The binder covers a patch of its target made of strand faces, neighbouring loops, the edge of a helix and the C-terminal tail. The target is a MoaD/ThiS family protein, or possibly one domain of it, from an unclassified Flammeovirga. The binder is an antibody Fv, numbered sequentially along its heavy and light chains. Every structure here, and every gain, loss or tie, is computed rather than measured.

Target: MKILLFGITKDIIGSSTLDFSIDQTDLTSESLLGILKEKYPELSKLRSIALAVNGEHANGTEVISDRDEVALIPPMSGG

Starting design: VH: EVQLVESGGGLVQPGGSLRLSCEASEITSSLDYMNWVRQAPGKGLEWVSIIDFEGNTAYADSVKGRFTISRDNSKNTMYLQMNSLRAEDTAVYYCARQDLDFTYLFWGQGTLVTVSS VL: QSVLTQPPSVSAAPGQKVTISCSGSSSNAGYGSVSWYQQLPGTAPKLLIYDNDKRPSGIPDRFSGSKSGTSATLGITGLQTGDEADYYCGTWDGNGDYWVFGGGTKLTVL

Modelled complex:
């Protein structure tokens, strides 16, 4: 799937999009955010960061599929 | 297309209070970064306040301590509580949605606040 | 609160071209993207140009934007009487977490 990137997250990851392969069944938004922070440790230095799934702010329990539109939401202050 | 509709403006005496509301027409992402911007009659645009999706806020110095921005994500609505109003607060107040890359504002139609004795 | 510098007014005949400048400092327009807004008399501001040079859907290509360093320019070709409005530039100030606007430019079509 393709993860949309905005603001400081583009600078950290180096692209406006990130291709991500789902290799787990029942991957949640909380787990996906954790995987992204592990792969890109600079994301953990941000004051806040969140996911949006299909245009809605994720609460961590959403199950993500390859057909979902996922975005990484940066903090108001990019640091 | 998202539409922003402000309400709550009116005539108030100095020292009084008003609460403005801004409702977005769609639930999704329209409230990620929301701003209030005001325009006094015959004057330019003046930024007032911002709130992000987690409720972090910032204010113009001219309104700090008197105005409070807040949001209710379940209602897709943003608010501006205005206390201790002064004549210089007389303006059209616009809510404005900010994009996620911080490249533009999308504006509502505005609501007029008149502070006059 | 800082202000971006715009000329207070410009004018030109129908069919002509005008440009409107927007000047900032390295702390505001030099680092952020510039957007331009049209405000027709009695109406709310409307987005014309974002991210320095991009047009949203529905804005004709006779409106253009550019940025060099701390200066930005809005260009309008094929000027029409309906373009008579106030024009504002704006940028997000990454140092202070607020929007900065220009003082506005009144375009008169003569």
């Amino acid at each position: 799937m393709k993860i949309l990137l905005f603001g400081i997250t583009k600078d950290i990851i180096g692209s406006s999009t990130l291709d991500f392969s789902i290799d787990q069944t029942d991957l949640t938004s909380e787990s996906l955010l954790g995987i992204l922070k592990e792969k890109y440790p600079e994301l953990s230095k941000l004051r806040s960061i969140a996911l949006a799934v299909n245009g809605e702010h994720a609460n961590g329990t959403e199950v993500i599929s390859d057909r979902d539109e996922v975005a990484l939401i940066p903090p108001m202050s990019g640091g | 297309e998202v539409q922003l509709v402000e309400s709550g403006g009116g005539l108030v005496q100095p020292g009084g209070s008003l609460r403005l509301s801004c409702e977005a027409s769609e639930i999704t992402s329209s409230l990620d970064y929301m701003n209030w911007v005001r325009q006094a009659p015959g004057k330019g645009l003046e930024w007032v306040s911002i709130i992000d999706f987690e409720g972090n806020t910032a204010y113009a110095d001219s309104v700090k301590g008197r105005f409070t921005i807040s949001r209710d994500n379940s209602k897709n609505t943003m608010y501006l509580q205005m206390n201790s109003l002064r004549a210089e607060d007389t303006a059209v107040y616009y809510c404005a949605r900010q994009d996620l890359d911080f490249t533009y504002l999308f504006w509502g139609q505005g609501t007029l606040v008149t502070v006059s004795s | 609160q800082s202000v971006l510098t715009q000329p207070p007014s410009v004018s030109a005949a129908p069919g002509q071209k005008v440009t409107i400048s927007c000047s900032g400092s390295s702390s505001n327009a030099g680092y952020g993207s510039v957007s331009w807004y049209q405000q027709l008399p009695g109406t709310a501001p409307k987005l014309l140009i974002y991210d320095n040079d991009k047009r949203p859907s529905g804005i004709p290509d006779r409106f253009s934007g550019s940025k060099s360093g701390t200066s930005a320019t809005l260009g309008i070709t094929g000027l029409q009487t309906g373009d008579e409005a106030d024009y504002y530039c704006g940028t997000w100030d990454g140092n202070g977490d607020y929007w900065v606007f220009g003082g506005g430019t009144k375009l008169t079509v003569l």

## Candidate 1: heavy Thr28Asp

For this binder, heavy Thr28Asp is predicted to hinder binding. The edit puts a negative charge in CDR-H1. Neither the starting design nor the candidate can be placed reliably on the target, so contacts cannot explain the loss. The start remains the current lead.

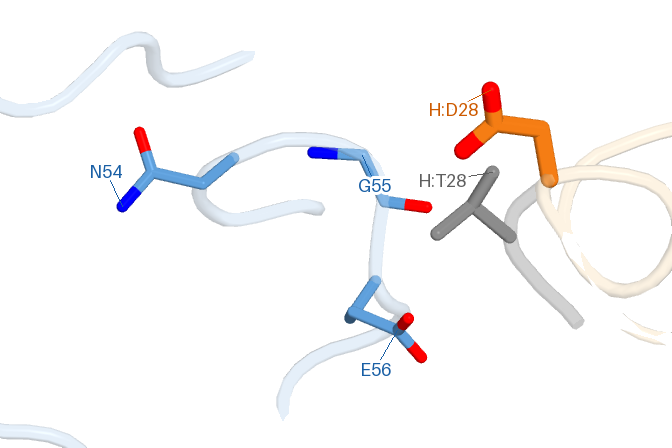
Heavy Thr28Asp near target Asn54, Gly55 and Glu56, with the old side chain gray, the new one orange and target residues blue. Only one of the repeated predictions is pictured each time, with dashes for its possible hydrogen bonds; a bond that most other predictions lack is treated as absent in the text.

## Candidate 2: heavy Asp101Ala

What heavy Asp101Ala does to predicted binding is weaken it. Alanine strips a carboxylate from CDR-H3, but with both complexes uncertain, no lost partner can be identified. Aspartate stays.

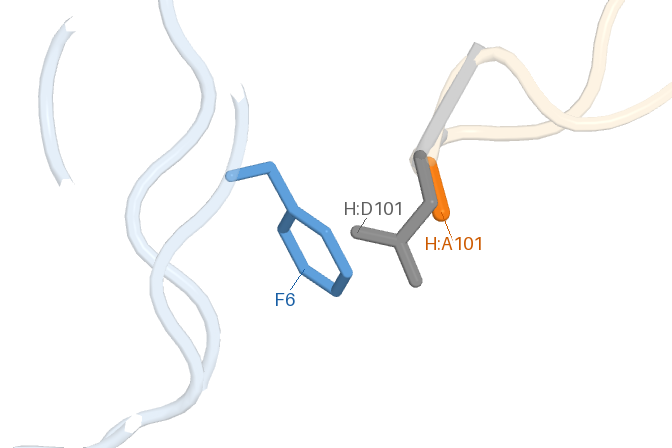
Heavy Asp101Ala near target Phe6, with the old binder laid onto the new pose.

## Candidate 3: light Asp97Glu

Light Asp97Glu brings no appreciable change in computed affinity. The longer acid in CDR-L3 forms a salt bridge with target Arg47 and rests against Ser77, whereas the starting design has no dependable placement. These plausible contacts bring no advantage, and the edit is not kept.

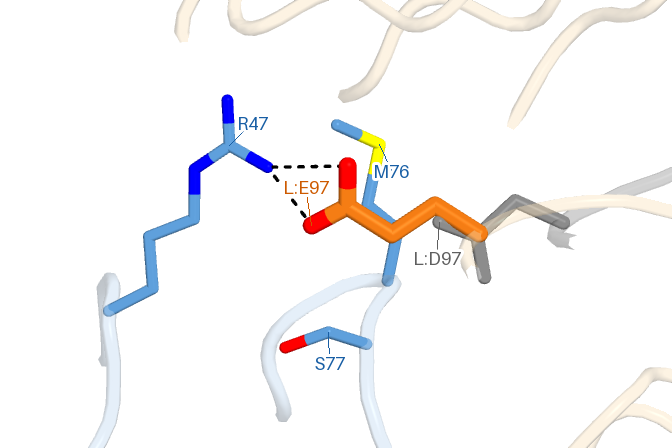
Light Asp97Glu with target Arg47, Met76 and Ser77.

## Candidate 4: heavy Phe53Val

Heavy Phe53Val is roughly binding-neutral in the model. A small branched hydrophobe replaces a ring in CDR-H2, and the binding geometry remains unresolved. The current lead keeps phenylalanine.

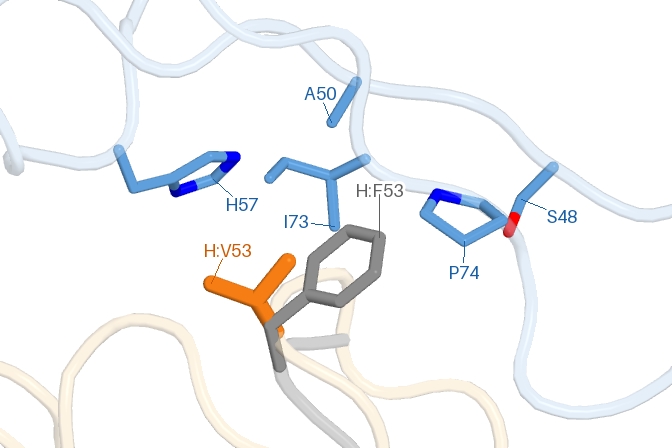
Heavy Phe53Val near target Ser48, Ala50, His57, Ile73 and Pro74.

## Candidate 5: heavy Phe53Arg

The expected effect of heavy Phe53Arg is weaker binding, and it is dropped. There are again no trustworthy contacts to compare. Since valine is tolerated, the position may prefer a nonpolar side chain to a long, charged one.

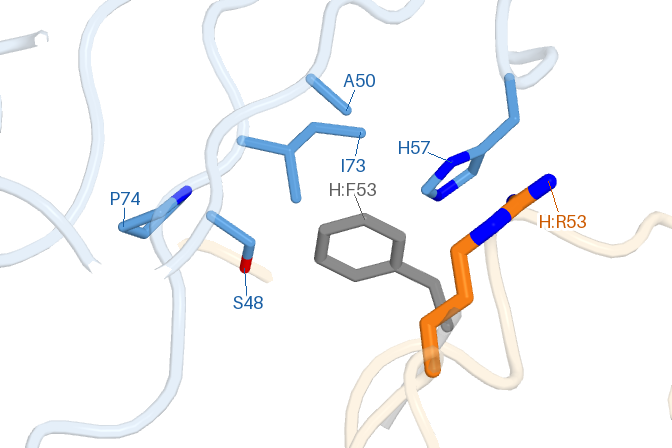
Heavy Phe53Arg near target Ser48, Ala50, His57, Ile73 and Pro74.

## Candidate 6: heavy Glu54Phe

Heavy Glu54Phe gives a gain in predicted affinity. The complex, uncertain with glutamate, now takes a defined arrangement in which this CDR-H2 ring lies against target Ser48, Ile49, Ala50, Ile73, Pro74 and Pro75. That surface is largely nonpolar, so it probably rewards burial of a ring and offers little to a carboxylate. This candidate becomes the current lead.

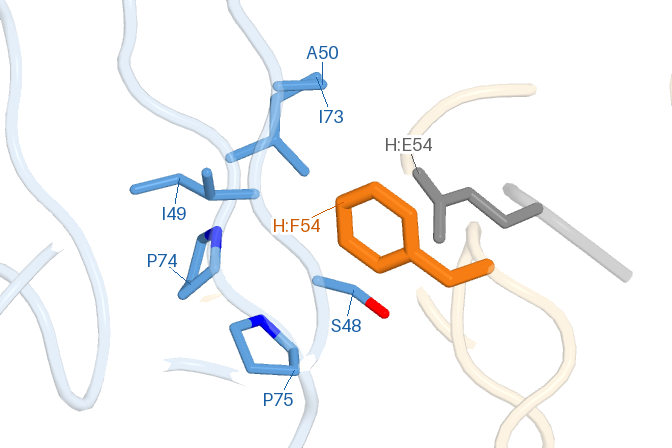
Heavy Glu54Phe with target Ser48, Ile49, Ala50, Ile73, Pro74 and Pro75.

## Candidate 7: heavy Leu100Ile

For this binder, heavy Leu100Ile is predicted to hinder binding severely. Leucine in CDR-H3 touches target Phe6, while with isoleucine the complex can no longer be modelled reliably. The two are isomers, so shape is the likely issue: isoleucine branches closer to the backbone. Leucine is retained.

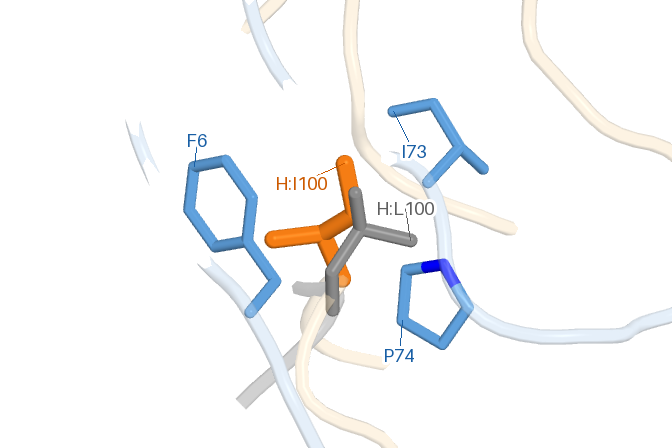
Heavy Leu100Ile near target Phe6, Ile73 and Pro74.

## Candidate 8: heavy Asp101Tyr

What heavy Asp101Tyr does to computed binding is weaken it greatly. In the current lead, aspartate contacts target Phe6, hydrogen-bonds to the Gly7 backbone and forms a salt bridge with Lys10. Tyrosine leaves the placement uncertain and is discarded. It lacks the charge and may also be too bulky, which would fit the earlier, milder loss with alanine.

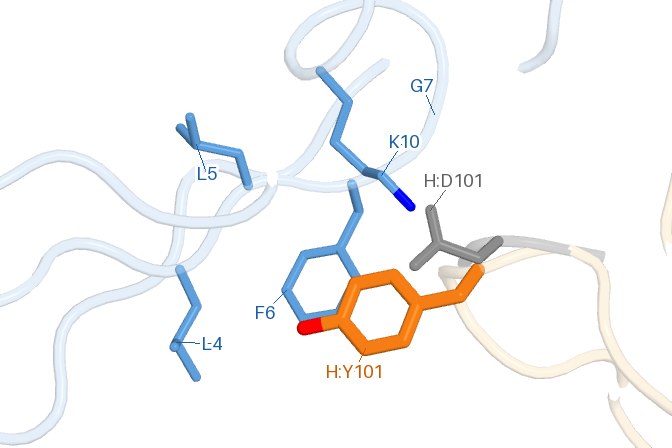
Heavy Asp101Tyr near target Leu5, Phe6, Gly7 and Lys10, with the variant laid onto the earlier design's pose.

## Candidate 9: heavy Phe102Trp

Heavy Phe102Trp shows a loss in modelled affinity. Phenylalanine in CDR-H3 leans on target Met76, and tryptophan extends that contact to Gly7 and Ser77. The wider contact does not explain the loss, though the larger ring may fit awkwardly. The current lead is unchanged.

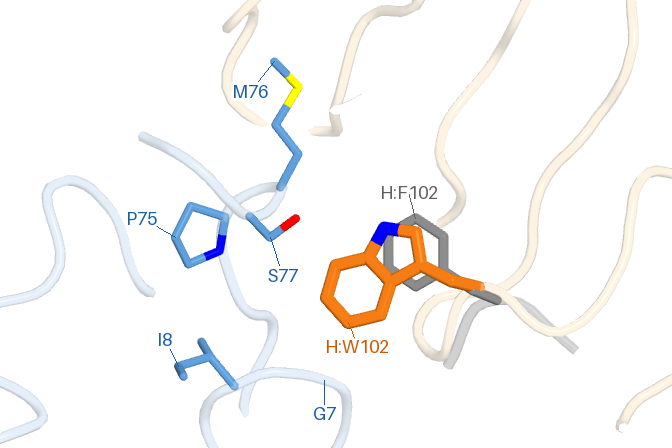
Heavy Phe102Trp with target Gly7, Met76 and Ser77.

## Candidate 10: heavy Asp101Asn

Heavy Asp101Asn is expected to hinder binding. Asparagine preserves the contact with target Phe6 but loses the Gly7 hydrogen bond and the Lys10 salt bridge. Because its size nearly matches that of aspartate, the comparison points to the carboxylate itself, which alanine and tyrosine also lack. Aspartate stays.

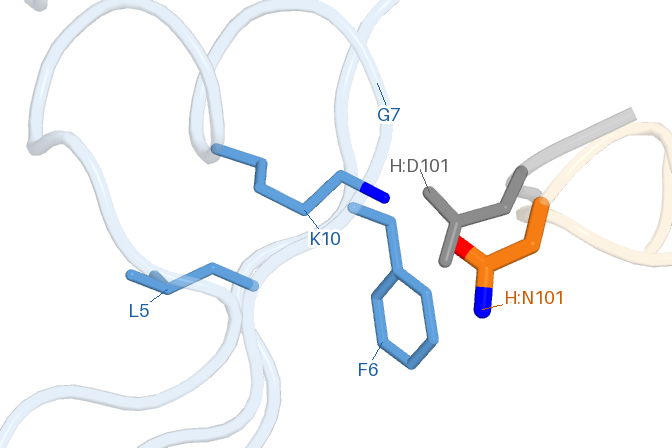
Heavy Asp101Asn with target Phe6, Gly7 and Lys10.

## Candidate 11: heavy Phe102Tyr

The predicted effect of heavy Phe102Tyr is stronger binding. The residue exchanges its contact with target Met76 for a hydrogen bond to the Ser77 backbone. The added hydroxyl seems to satisfy an exposed polar group on the tail without the bulk of tryptophan. The edit joins heavy Phe54 in the current lead.

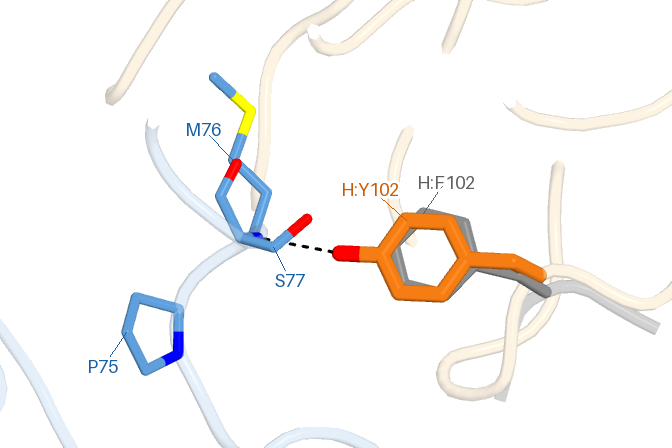
Heavy Phe102Tyr with target Pro75, Met76 and Ser77.

## Candidate 12: heavy Leu100Ile

Heavy Leu100Ile, now alongside heavy Tyr102, gives a large loss in computed affinity. Leucine here meets both target Phe6 and Ile73, and isoleucine again leaves no credible binding geometry. The same result in a second background supports a strict shape requirement, and leucine remains.

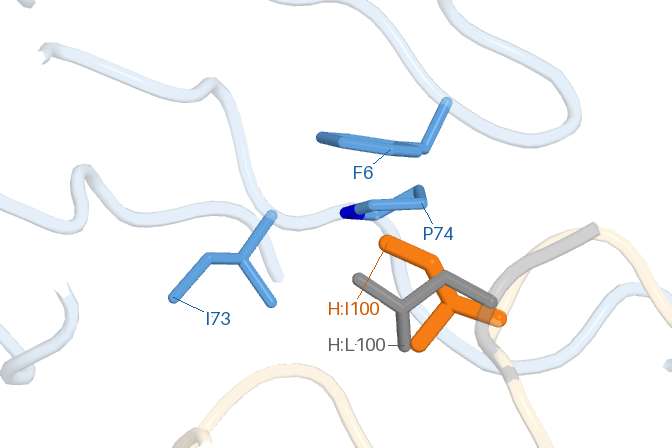
Heavy Leu100Ile near target Phe6, Ile73 and Pro74.

## Candidate 13: heavy Asn56Val

For this binder, heavy Asn56Val hinders modelled binding. Asparagine in CDR-H2 lies against target Arg47, whereas valine touches Met76 instead. A polar amide may suit this exposed border better than a branched hydrophobe does. The edit is set aside.

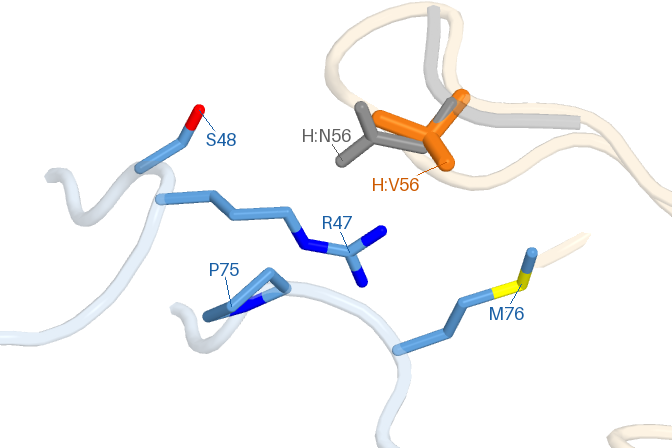
Heavy Asn56Val with target Arg47, Ser48, Pro75 and Met76.

## Candidate 14: heavy Asp52Gln

What heavy Asp52Gln does to predicted binding is weaken it sharply. Aspartate in CDR-H2 sits against target Met76 and hydrogen-bonds to its backbone; with glutamine, the complex becomes uncertain. The short acid probably fits this backbone closely, although length and charge change together and their effects cannot be separated. Aspartate is kept.

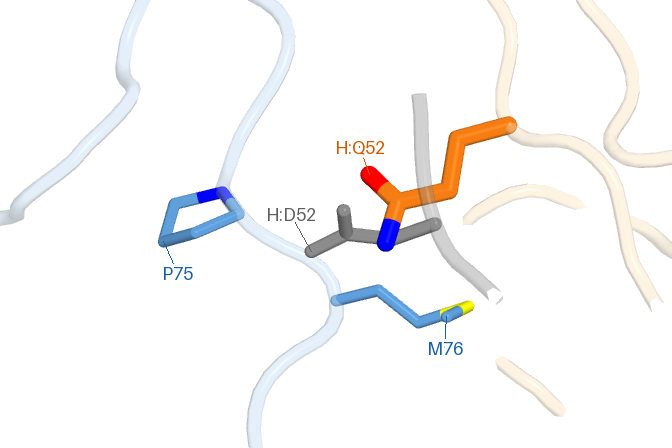
Heavy Asp52Gln near target Pro75 and Met76.

## Candidate 15: heavy Tyr102Arg

Heavy Tyr102Arg brings a loss in expected affinity. Arginine gives up the hydrogen bond to target Ser77, contacts Gly7 and forms a salt bridge with Asp11. Elsewhere, heavy Tyr33 gains contact with target Pro75, and light Tyr31 hydrogen-bonds to target Asp11. These additions apparently fail to compensate for the tyrosine's hold on the tail, so the current lead stands.

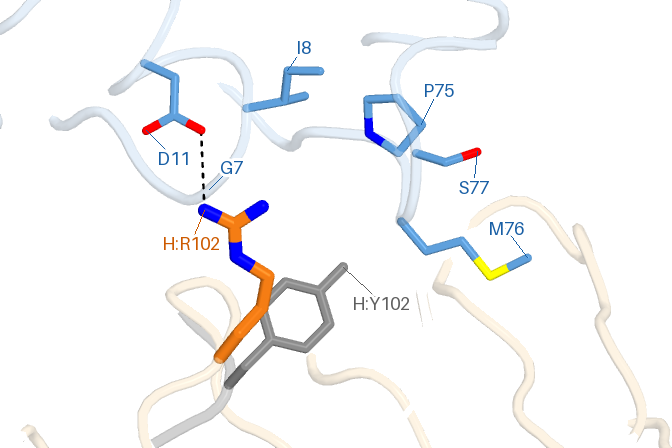
Heavy Tyr102Arg with target Gly7, Asp11, Met76 and Ser77.

## Candidate 16: heavy Phe54Met

Heavy Phe54Met is computed to hinder binding heavily. Phenylalanine spans target Ser48 to Ala50 and Ile73 to Pro75, while methionine yields no reliable placement. Nonpolar character alone seems insufficient: unlike methionine or the original glutamate, the ring offers a broad, rigid face. It stays.

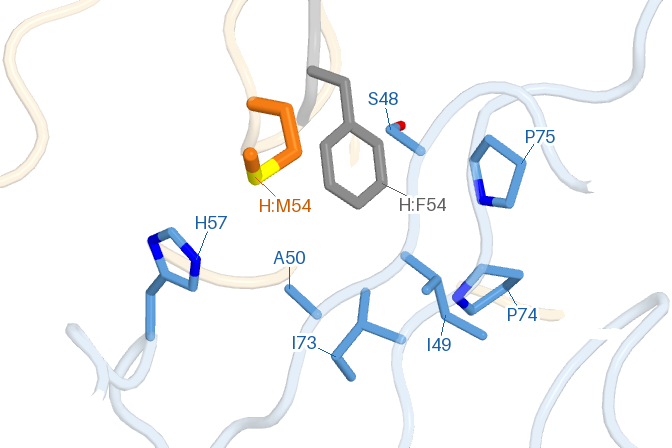
Heavy Phe54Met near target Ser48, Ile49, Ala50, Ile73, Pro74 and Pro75.

## Candidate 17: heavy Leu31Phe

What heavy Leu31Phe does to modelled binding is strengthen it. Leucine in CDR-H1 touches target His57 and Ile73; phenylalanine keeps both and reaches Ala52, Gly55 and Glu56. Heavy Asp101 also gains packing against target Lys10. The small alanine and glycine probably leave room for the ring to cover more surface. The edit is carried forward.

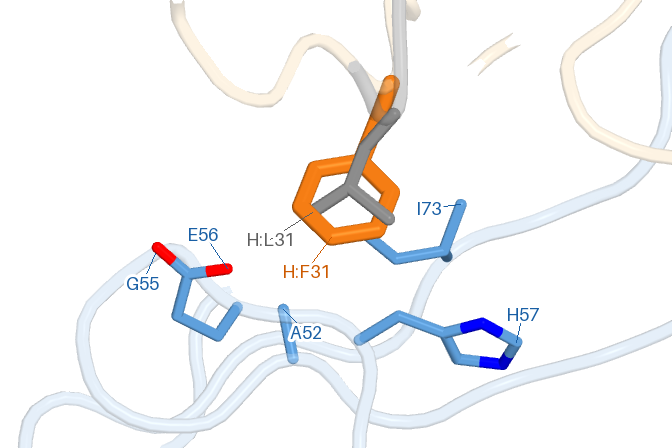
Heavy Leu31Phe with target Ala52, Gly55, Glu56, His57 and Ile73.

## The resulting design

The best design overall carries heavy Leu31Phe + Glu54Phe + Phe102Tyr. It is predicted to bind far better than the start, with a confidently modelled interface.

Final design: VH: EVQLVESGGGLVQPGGSLRLSCEASEITSSFDYMNWVRQAPGKGLEWVSIIDFFGNTAYADSVKGRFTISRDNSKNTMYLQMNSLRAEDTAVYYCARQDLDYTYLFWGQGTLVTVSS VL: QSVLTQPPSVSAAPGQKVTISCSGSSSNAGYGSVSWYQQLPGTAPKLLIYDNDKRPSGIPDRFSGSKSGTSATLGITGLQTGDEADYYCGTWDGNGDYWVFGGGTKLTVL

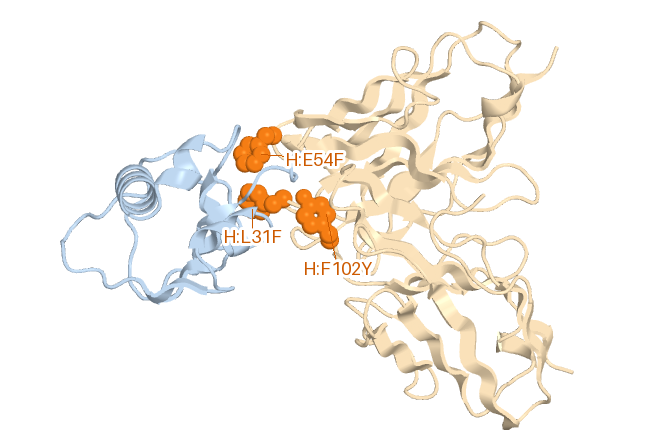
The whole final complex, with the target pale blue, the binder pale orange and side chains that differ from the start as orange spheres.

The predictions favor aromatic rings on the nonpolar surface around target Ile73, with phenylalanine at heavy 31 and 54. They favor leucine at heavy 100 against target Phe6, and aspartate at heavy 101 to engage the Gly7 backbone and Lys10.

Along the target's tail, they favor side chains that hydrogen-bond to the backbone: heavy Asp52 at Met76 and heavy Tyr102 at Ser77. Heavy Tyr33, never varied, also bonds to the backbone from Pro74 to Met76. Heavy Asn56 suits the border at target Arg47 and Ser48. The light chain supplies only a contact between its Asp97 and target Gly78.

In the heavy chain, the predictions argue most strongly against isoleucine at 100, methionine at 54, glutamine at 52 and tyrosine at 101. They also disfavor other losses of the acid at 101, tryptophan or arginine at 102, valine at 56 and, on less certain structures, aspartate at 28 and arginine at 53. Extra contacts or a new salt bridge do not suffice; the modelled gains come from rings that appear to match the local shape and polarity of the target.